# Designing a minibinder against a rubrerythrin diiron-binding domain protein

The target, a rubrerythrin diiron-binding domain-containing protein from Planctomycetota (possibly one domain of it): MPTHDSRPRAEDRPDAAQPLPDAAHGRGSDKLLAIGAYGETVAAYRYLVLAEKASREDHRRAFADMADEEQGHKQRLQKLLAELYPQADFVLTPEDKERVVTGPRVIDVRNEASVAAAMQMILDTERKTAAFYAEHARQMPTAALRALFRELAEEGAEHYQRLREIARDLGMSDS

The starting design, a 64-residue minibinder: MLIINLFGAKITLEQEGKKVFVKVEKDGKIKEYELKIKDPDELPEEIFEKHYEVIIDIIFDALE

Predicted starting complex, target first:
Amino acid sequence: MPTHDSRPRAEDRPDAAQPLPDAAHGRGSDKLLAIGAYGETVAAYRYLVLAEKASREDHRRAFADMADEEQGHKQRLQKLLAELYPQADFVLTPEDKERVVTGPRVIDVRNEASVAAAMQMILDTERKTAAFYAEHARQMPTAALRALFRELAEEGAEHYQRLREIARDLGMSDS
Amino acid sequence: MLIINLFGAKITLEQEGKKVFVKVEKDGKIKEYELKIKDPDELPEEIFEKHYEVIIDIIFDALE
């Protein structure tokens, strides 16, 4: 029985919420969803900080849009995790987190040098996150989850390209 | 104590024993959230890291 409206019922979900086979299901799909959600959360915060520090309005808007997009990705993954694996009970290890994120989680962007370092950090993270989704898409147990991981990998690549454009606007070196 | 200022919102993490109070001040309004921690000697940055997804959700809610 649901408690205090914290979880939607399964019958209110489309086909993507169908039960998964036990034998294939329990070997990491729940953890892969959680790892992705963690990476999206870090990206969302980093874009928000960059938006706060942006000196050009078009860059600020782009960073804010990307922050909202990453927060939306995180929410999708967490919702699926809760719907498909309601009994999951684990804590991500530092090793799990490093699969999608590098660098400090609390970032300090005080000047142009700090902005460049933060942007390079986010570029690296977008590459890692896109690779994570692409690498694991085929092993996801349903067509809906495989399609989601492919979609998130593509969106990560799009964010990478948008970041590259902003970096060029700021005169940063290609890396 | 960790203080984050973003888009006119002030987010403060203030620890009292095994409790952390996340306070959000924006537009003259204050909301406060409570997190529990296991180690009262944790640094604010460690607390932020361990509760990252919850704290980031609080920040985004404050900016809506």
């Amino acid at each position: 029985m649901p408690t205090h409206d914290s979880r939607p019922r399964a019958e209110d979900r489309p086909d993507a919420a169908q039960p998964l086979p036990d034998a294939a299901h329990g070997r990491g799909s729940d953890k892969l969803l959680a790892i992705g959600a963690y990476g999206e959360t870090v990206a969302a915060y980093r874009y928000l900080v960059l938006a706060e520090k942006a000196s050009r309005e078009d860059h600020r808007r782009a960073f804010a849009d990307m922050a909202d997009e990453e927060q939306g990705h995180k929410q999708r993954l967490q919702k699926l995790l809760a719907e498909l694996y309601p009994q999951a009970d684990f804590v991500l290890t530092p090793e799990d987190k490093e699969r999608v994120v590098t660098g400090p989680r609390v970032i300090d962007v005080r000047n142009e040098a700090s902005v460049a370092a933060a942007m390079q950090m986010i570029l690296d993270t977008e590459r890692k996150t896109a690779a994570f989704y692409a690498e694991h898409a085929r092993q996801m147990p349903t067509a809906a989850l495989r399609a989601l991981f492919r979609e998130l990998a593509e969106e990560g690549a799009e964010h990478y390209q948008r970041l590259r454009e902003i970096a060029r606007d700021l005169g940063m070196s290609d890396s | 104590m960790l203080i984050i200022n973003l888009f006119g919102a002030k987010i403060t993490l203030e620890q009292e024993g095994k409790k952390v109070f996340v306070k959000v001040e924006k537009d003259g309004k204050i909301k406060e959230y409570e997190l529990k921690i296991k180690d009262p000697d944790e640094l604010p940055e460690e607390i932020f890291e361990k509760h990252y997804e919850v704290i980031i959700d609080i920040i985004f809610d404050a900016l809506e």

The site was mostly helical, comprising target A37, Y38, T41, V42, A44, Y45, L48, V49, A51, E52, A67, D68, Q71, K74, Q78 and K97, with R105 and V106 in a loop. The binder laid its helix across this surface, from F48 beside target Y45 and V106 to F60 and L63 beside target L48. Binder L6, in the first strand, and F7, in the following loop, met target L48 and E52.

All structures and outcomes here came from computation, and none was measured in an assay. Each variant was compared with the parent sequence, meaning the best design up to that point, and swaps are numbered along the binder.

1. I56V was predicted to strengthen binding. Valine is one methylene smaller than isoleucine, yet it lay against the same target residues, T41 and Y45. The shorter branch may have fitted more comfortably between the helices, although the contacts themselves revealed no cause. V56 entered the parent sequence.

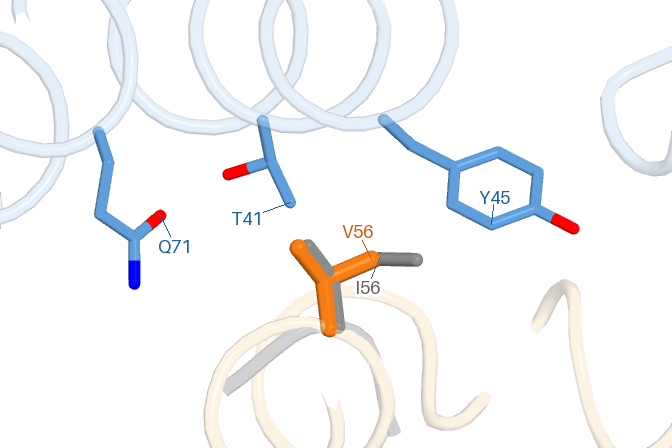
Binder swap I56V near target T41, Y45 and Q71, with the old side chain gray, the new one orange and target residues blue, as in the other close-ups. In every panel, a dashed line is a polar contact in that particular model; the text counts only contacts that most of the models share.

2. F48W/V56Y underperformed severely in silico. Binder F48 had rested on target Y45 and V106, and V56 on T41 and Y45, but the variant could not be placed on the target with confidence. Both swaps added bulk around Y45, so crowding was a plausible cause, with neither swap individually implicated. The pair was discarded.

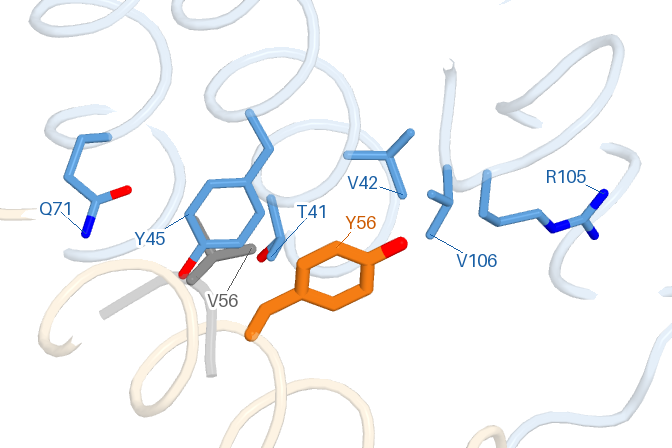
Binder V56Y with target T41, V42, Y45, Q71, R105 and V106.

3. With E49D/F60R, predicted binding was greatly reduced. The shorter D49 still touched target R105 but gave up the glutamate's hydrogen bond to Y38 and salt bridge to K97. R60 formed a salt bridge with target D68 while losing the phenyl ring's contacts with A44 and A67, and binder L6 and L63 came away from target L48. The new ion pair apparently could not repay the combined losses, and neither swap was kept.

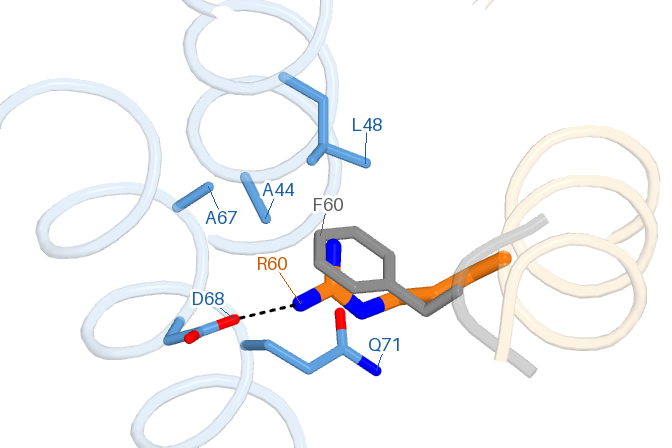
Binder F60R among target A44, L48, A67, D68 and Q71.

4. Y52M/E64S was predicted to improve binding greatly. Binder M52 retained the tyrosine's packing against target T41, V42, Y45 and R105, though not its hydrogen bond to the R105 backbone. Nearby, binder F48 reached R105, and E49 gained a backbone hydrogen bond with target Y38. Flexible methionine may have let the helix settle more closely. Position 64 had no lasting target contact before or after, which made M52 the likelier contributor without isolating its effect. Both swaps were carried forward.

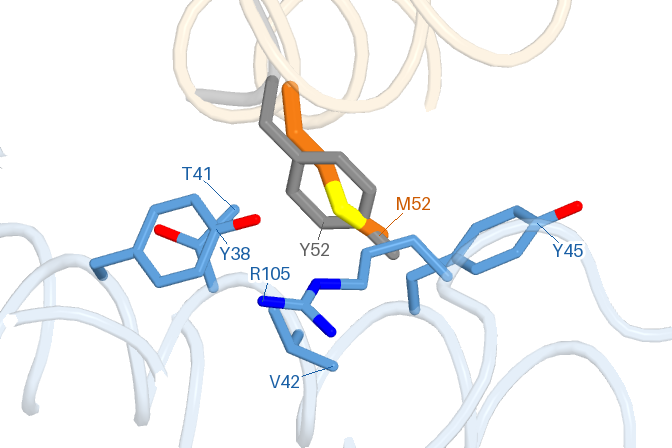
Binder Y52M beside target Y38, T41, V42, Y45 and R105.

5. E45I left predicted binding essentially unchanged. Isoleucine leaned on target V106, as the glutamate had. Binder M52 gained contact with V106, while binder L2, I4 and F48 lost theirs with target V106, Y45 and R105, respectively. A more hydrophobic partner for V106 thus brought no net advantage, and the parent sequence retained E45.

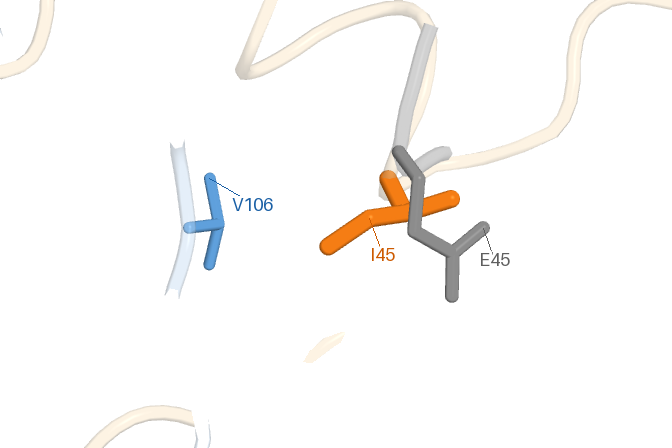
Binder E45I next to target V106.

6. K50D/E53L outperformed the parent sequence in silico. Binder K50 had only grazed the like-charged target K97, whereas D50 formed a salt bridge with it. L53 exchanged the glutamate's contact with target Y38 and hydrogen bond to Q78 for packing on A37, preserving the contacts with T41 and K74, including the backbone hydrogen bond to K74. Binder M52 and V56 lost touch with T41. Charge complementarity and nonpolar packing could both have helped, and the swaps were adopted together.

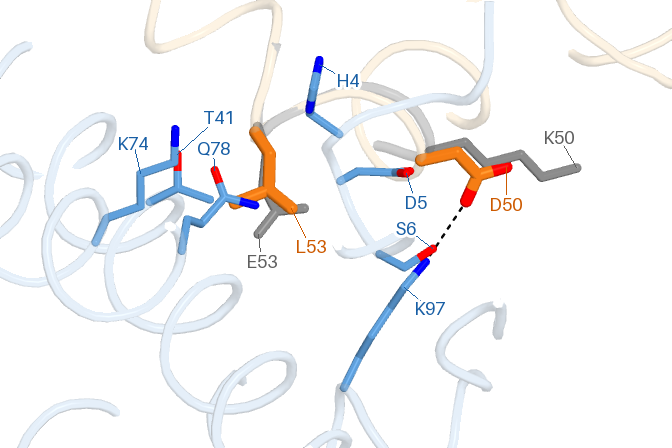
Binder E53L and K50D with target residues including T41, K74, Q78 and K97.

7. F7Y was predicted to weaken binding. Tyrosine kept the phenylalanine's packing on target L48, A51 and E52 and its backbone hydrogen bond to E52, and added a hydrogen bond to the E52 backbone. Elsewhere, binder E45 lost contact with target V106. A hydroxyl must shed water to enter an interface, and the added bond may not have covered that cost. F7 remained.

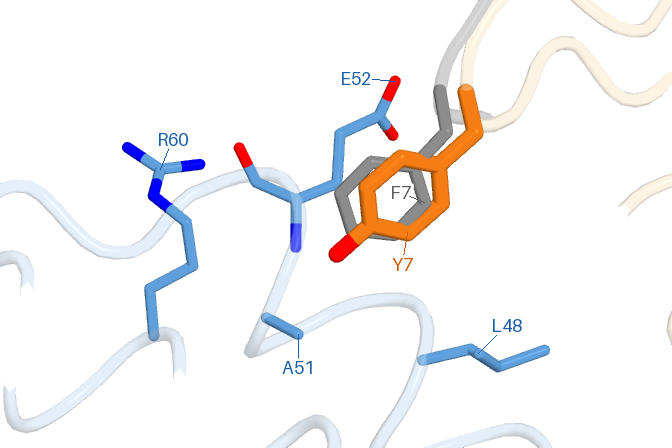
Binder F7Y near target L48, A51, E52 and R60.

8. Predicted binding was reduced by F60A. The phenyl ring had covered target A44, L48, A67 and Q71, while alanine scarcely reached Q71. Binder V56 regained contact with target T41, but the largely nonpolar patch was presumably left unfilled. This single swap supported a role for the ring that the earlier E49D/F60R pair could only suggest, and F60 was retained.

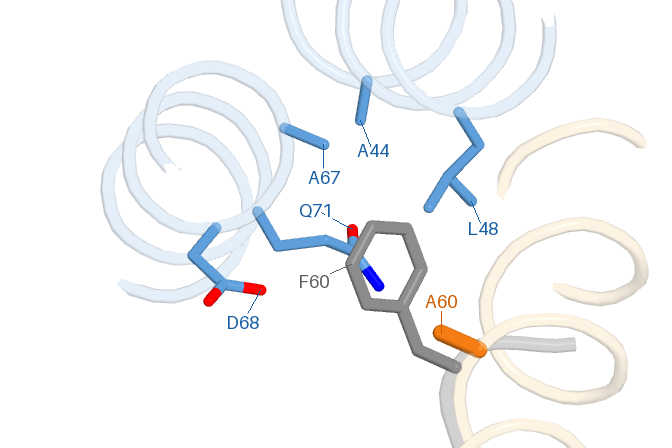
Binder F60A with target A44, L48, A67, D68 and Q71.

9. M52Y/I59Y was predicted to impair binding severely. Binder M52 had contacted target V42, Y45 and R105, and I59 had lain against Y45; with both tyrosines present, no reliable binding arrangement emerged. Earlier designs had accommodated Y52, so crowding by Y59 was a reasonable suspicion, though the surrounding sequence had since changed. The variant was set aside.

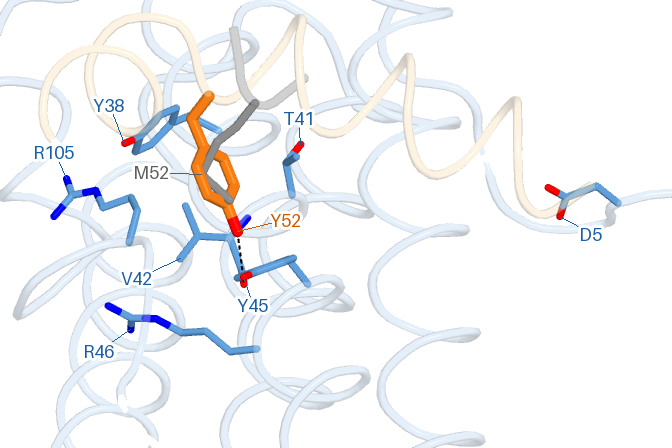
Binder M52Y with target residues including T41, V42, Y45 and R105.

10. K38R/E49W underperformed in silico. Binder position 38, previously without a persistent target contact, only brushed target V91 as arginine. W49 kept the backbone hydrogen bond with target Y38 and the packing on R105, and it reached V42, but it could not reproduce the glutamate's salt bridge to R105. Binder L2, I4 and F48 also lost contacts. The missing charge pair was a plausible cause, though not an isolated one, and both swaps were dropped.

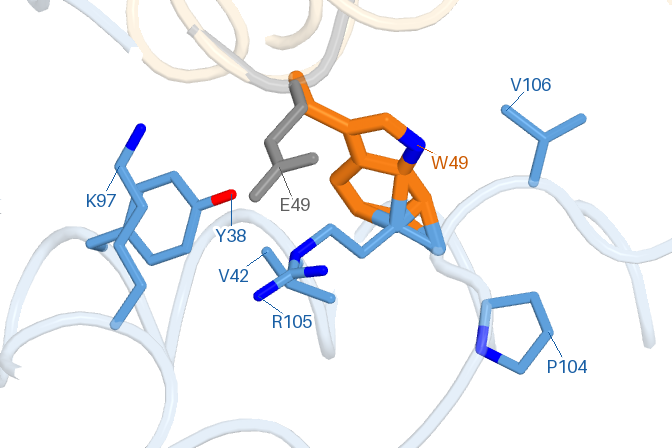
Binder E49W beside target Y38, V42, K97, P104, R105 and V106.

11. D50Y was predicted to impair binding. The salt bridge to target K97 disappeared, and the tyrosine found no stable partner. Binder E49 took over the pairing with K97 and altered its hydrogen bonding to target Y38, and V56 regained target T41, while binder L6 lost target Y45 and F7 lost target L48. The result suggested that an acid at position 50 was useful in its own right, and D50 stayed.

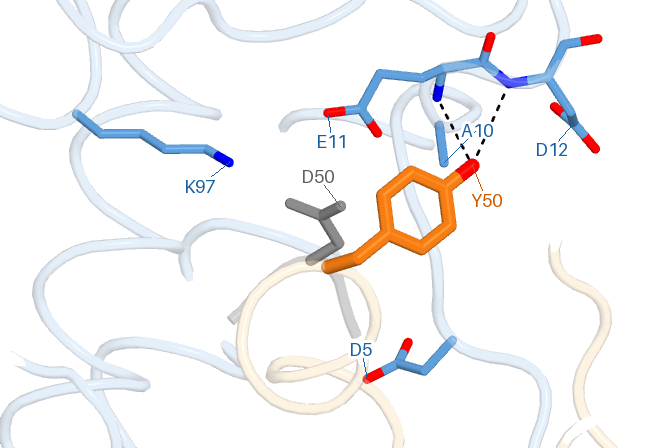
Binder D50Y with target D5, A10, E11, D12 and K97.

12. For V56T, predicted binding was reduced. Threonine resembles valine in shape but replaces a methyl group with a hydroxyl. It formed a hydrogen bond to target T41, as did the backbone of binder M52, yet valine's packing against target Y45 was lost. Nonpolar contact with that ring appeared to be worth more than the new polar bonds, and valine was kept.

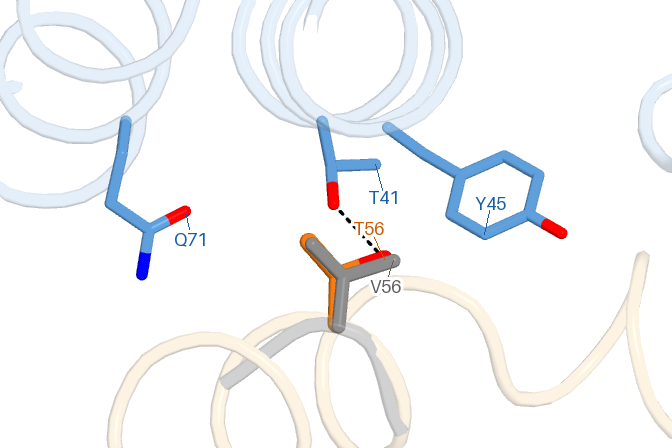
Binder V56T near target T41, Y45 and Q71.

13. F7Y/E34G underperformed the parent sequence in silico. Y7 again added a hydrogen bond to the backbone of target E52, but this time lost contact with target L48, and binder I4 left target Y45. Binder position 34, in a strand, had no steady contact with the target as either residue. Glycine may have loosened that strand, but F7Y had already fared worse alone and could account for the result. Neither swap was adopted.

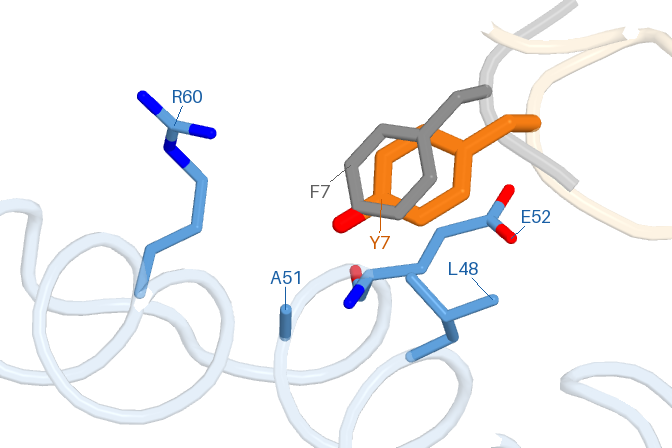
Binder F7Y with target L48, A51, E52 and R60.

14. I4G made no appreciable difference to predicted binding. Removing the side chain ended its contact with target Y45, and the binder shifted on the target. Binder I3 then packed against Y45 and made a backbone hydrogen bond with it, while binder L6 lost Y45, and L2 and E45 lost target V106. The strand seemed able to compensate by repositioning. With nothing gained, I4 remained.

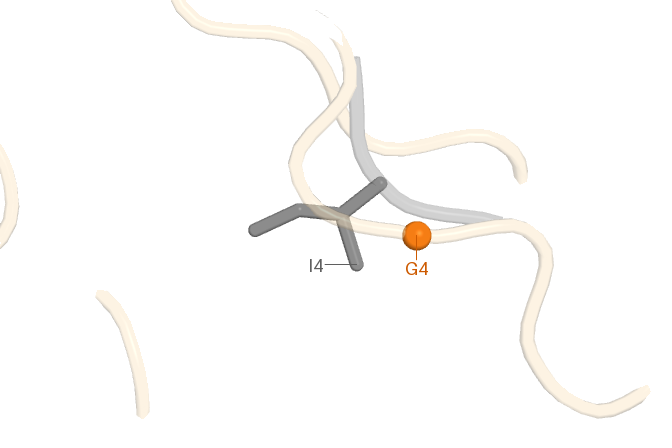
Binder I4G, with the old binder laid onto the new pose and no target residue close enough to be drawn.

15. L53V/I59F was predicted to weaken binding. The shorter V53 touched target Y38 and T41 but lost A37 and K74, including the backbone hydrogen bond to K74. F59, although larger than isoleucine, did not maintain its contact with target Y45. Binder M52 and V56 both regained T41. Either swap could have been responsible, since each gave up packing, and the parent sequence stood.

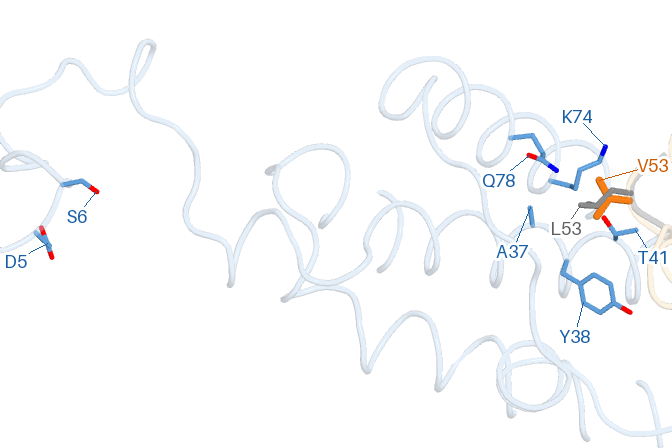
Binder L53V with target residues including A37, Y38, T41, K74 and Q78.

16. Predicted binding fell sharply with L6F/F7L, which transposed neighboring side chains. F6 still met target Y45, L48 and E52 but lost V49. L7 held on to target L48 and E52, including the backbone hydrogen bond, but lost A51, and binder E45 parted from target V106. Because composition was unchanged, the result suggested that this patch distinguished shape as well as hydrophobicity. The original order was retained.

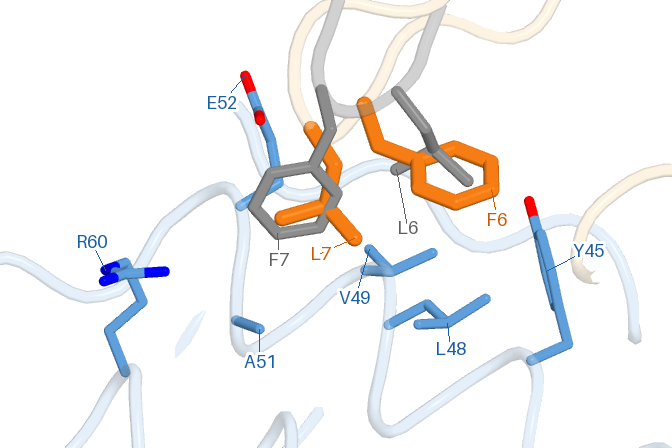
Binder L6F and F7L against target Y45, L48, V49, A51, E52 and R60.

17. F48Y was predicted to weaken binding greatly. Tyrosine contacted the same target residues as phenylalanine, Y45, R105 and V106, while binder L2 lost V106 and I4 lost Y45. Those losses had been tolerated with E45I, so the contacts did not explain the size of the effect. Burial of a hydroxyl without a partner was one possible reason. F48 was kept.

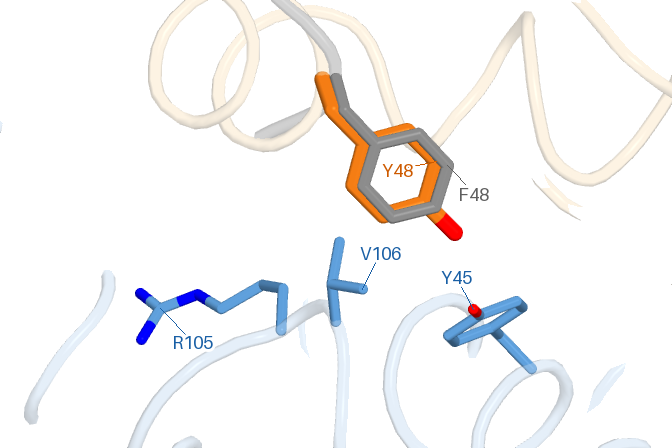
Binder F48Y beside target Y45, R105 and V106.

The best design overall was variant 6, carrying K50D/Y52M/E53L/I56V/E64S. It greatly outperformed the starting design in silico, and its interface was predicted with confidence.

The final sequence: MLIINLFGAKITLEQEGKKVFVKVEKDGKIKEYELKIKDPDELPEEIFEDHMLVIVDIIFDALS

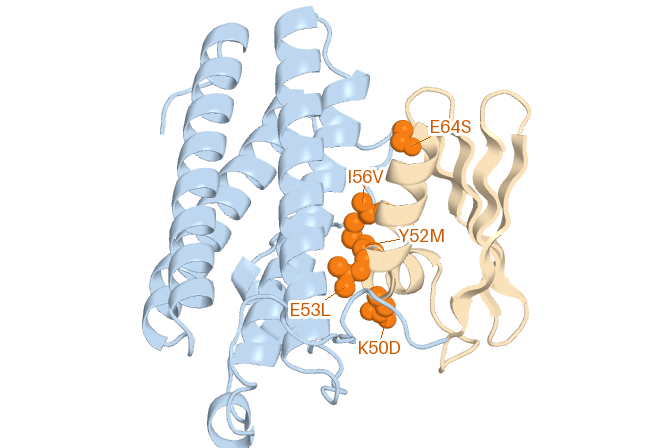
The whole final complex, with the target pale blue, the binder pale orange and the side chains that differ from the start as orange spheres.

The predictions favored a closely fitted nonpolar surface around target Y45 and L48. On the binder, this meant phenylalanine at 48 against target Y45, R105 and V106, a small aliphatic side chain at 56 against Y45, and phenylalanine at 60 over A44, L48, A67 and Q71. Binder L6 and F7 were preferred in that order along target L48 to E52. Flexible M52, nonpolar L53 and aliphatic I59 belonged to the best arrangement, though the evidence for each came from paired swaps.

Around this core, the predictions favored acids facing the target's basic residues: binder D50 opposite K97 and, less directly tested, E49 opposite R105. Binder D57 paired with target K74 but was never varied. Binder positions 4 and 45 each tolerated the one swap tried. The changes to avoid, by these computations, were a hydroxyl at binder position 7, 48 or 56, loss of the ring at 60 or the acid at 50, and probably extra aromatic bulk around target Y45. New hydrogen bonds or salt bridges did not pay where they came at the expense of that core's nonpolar packing.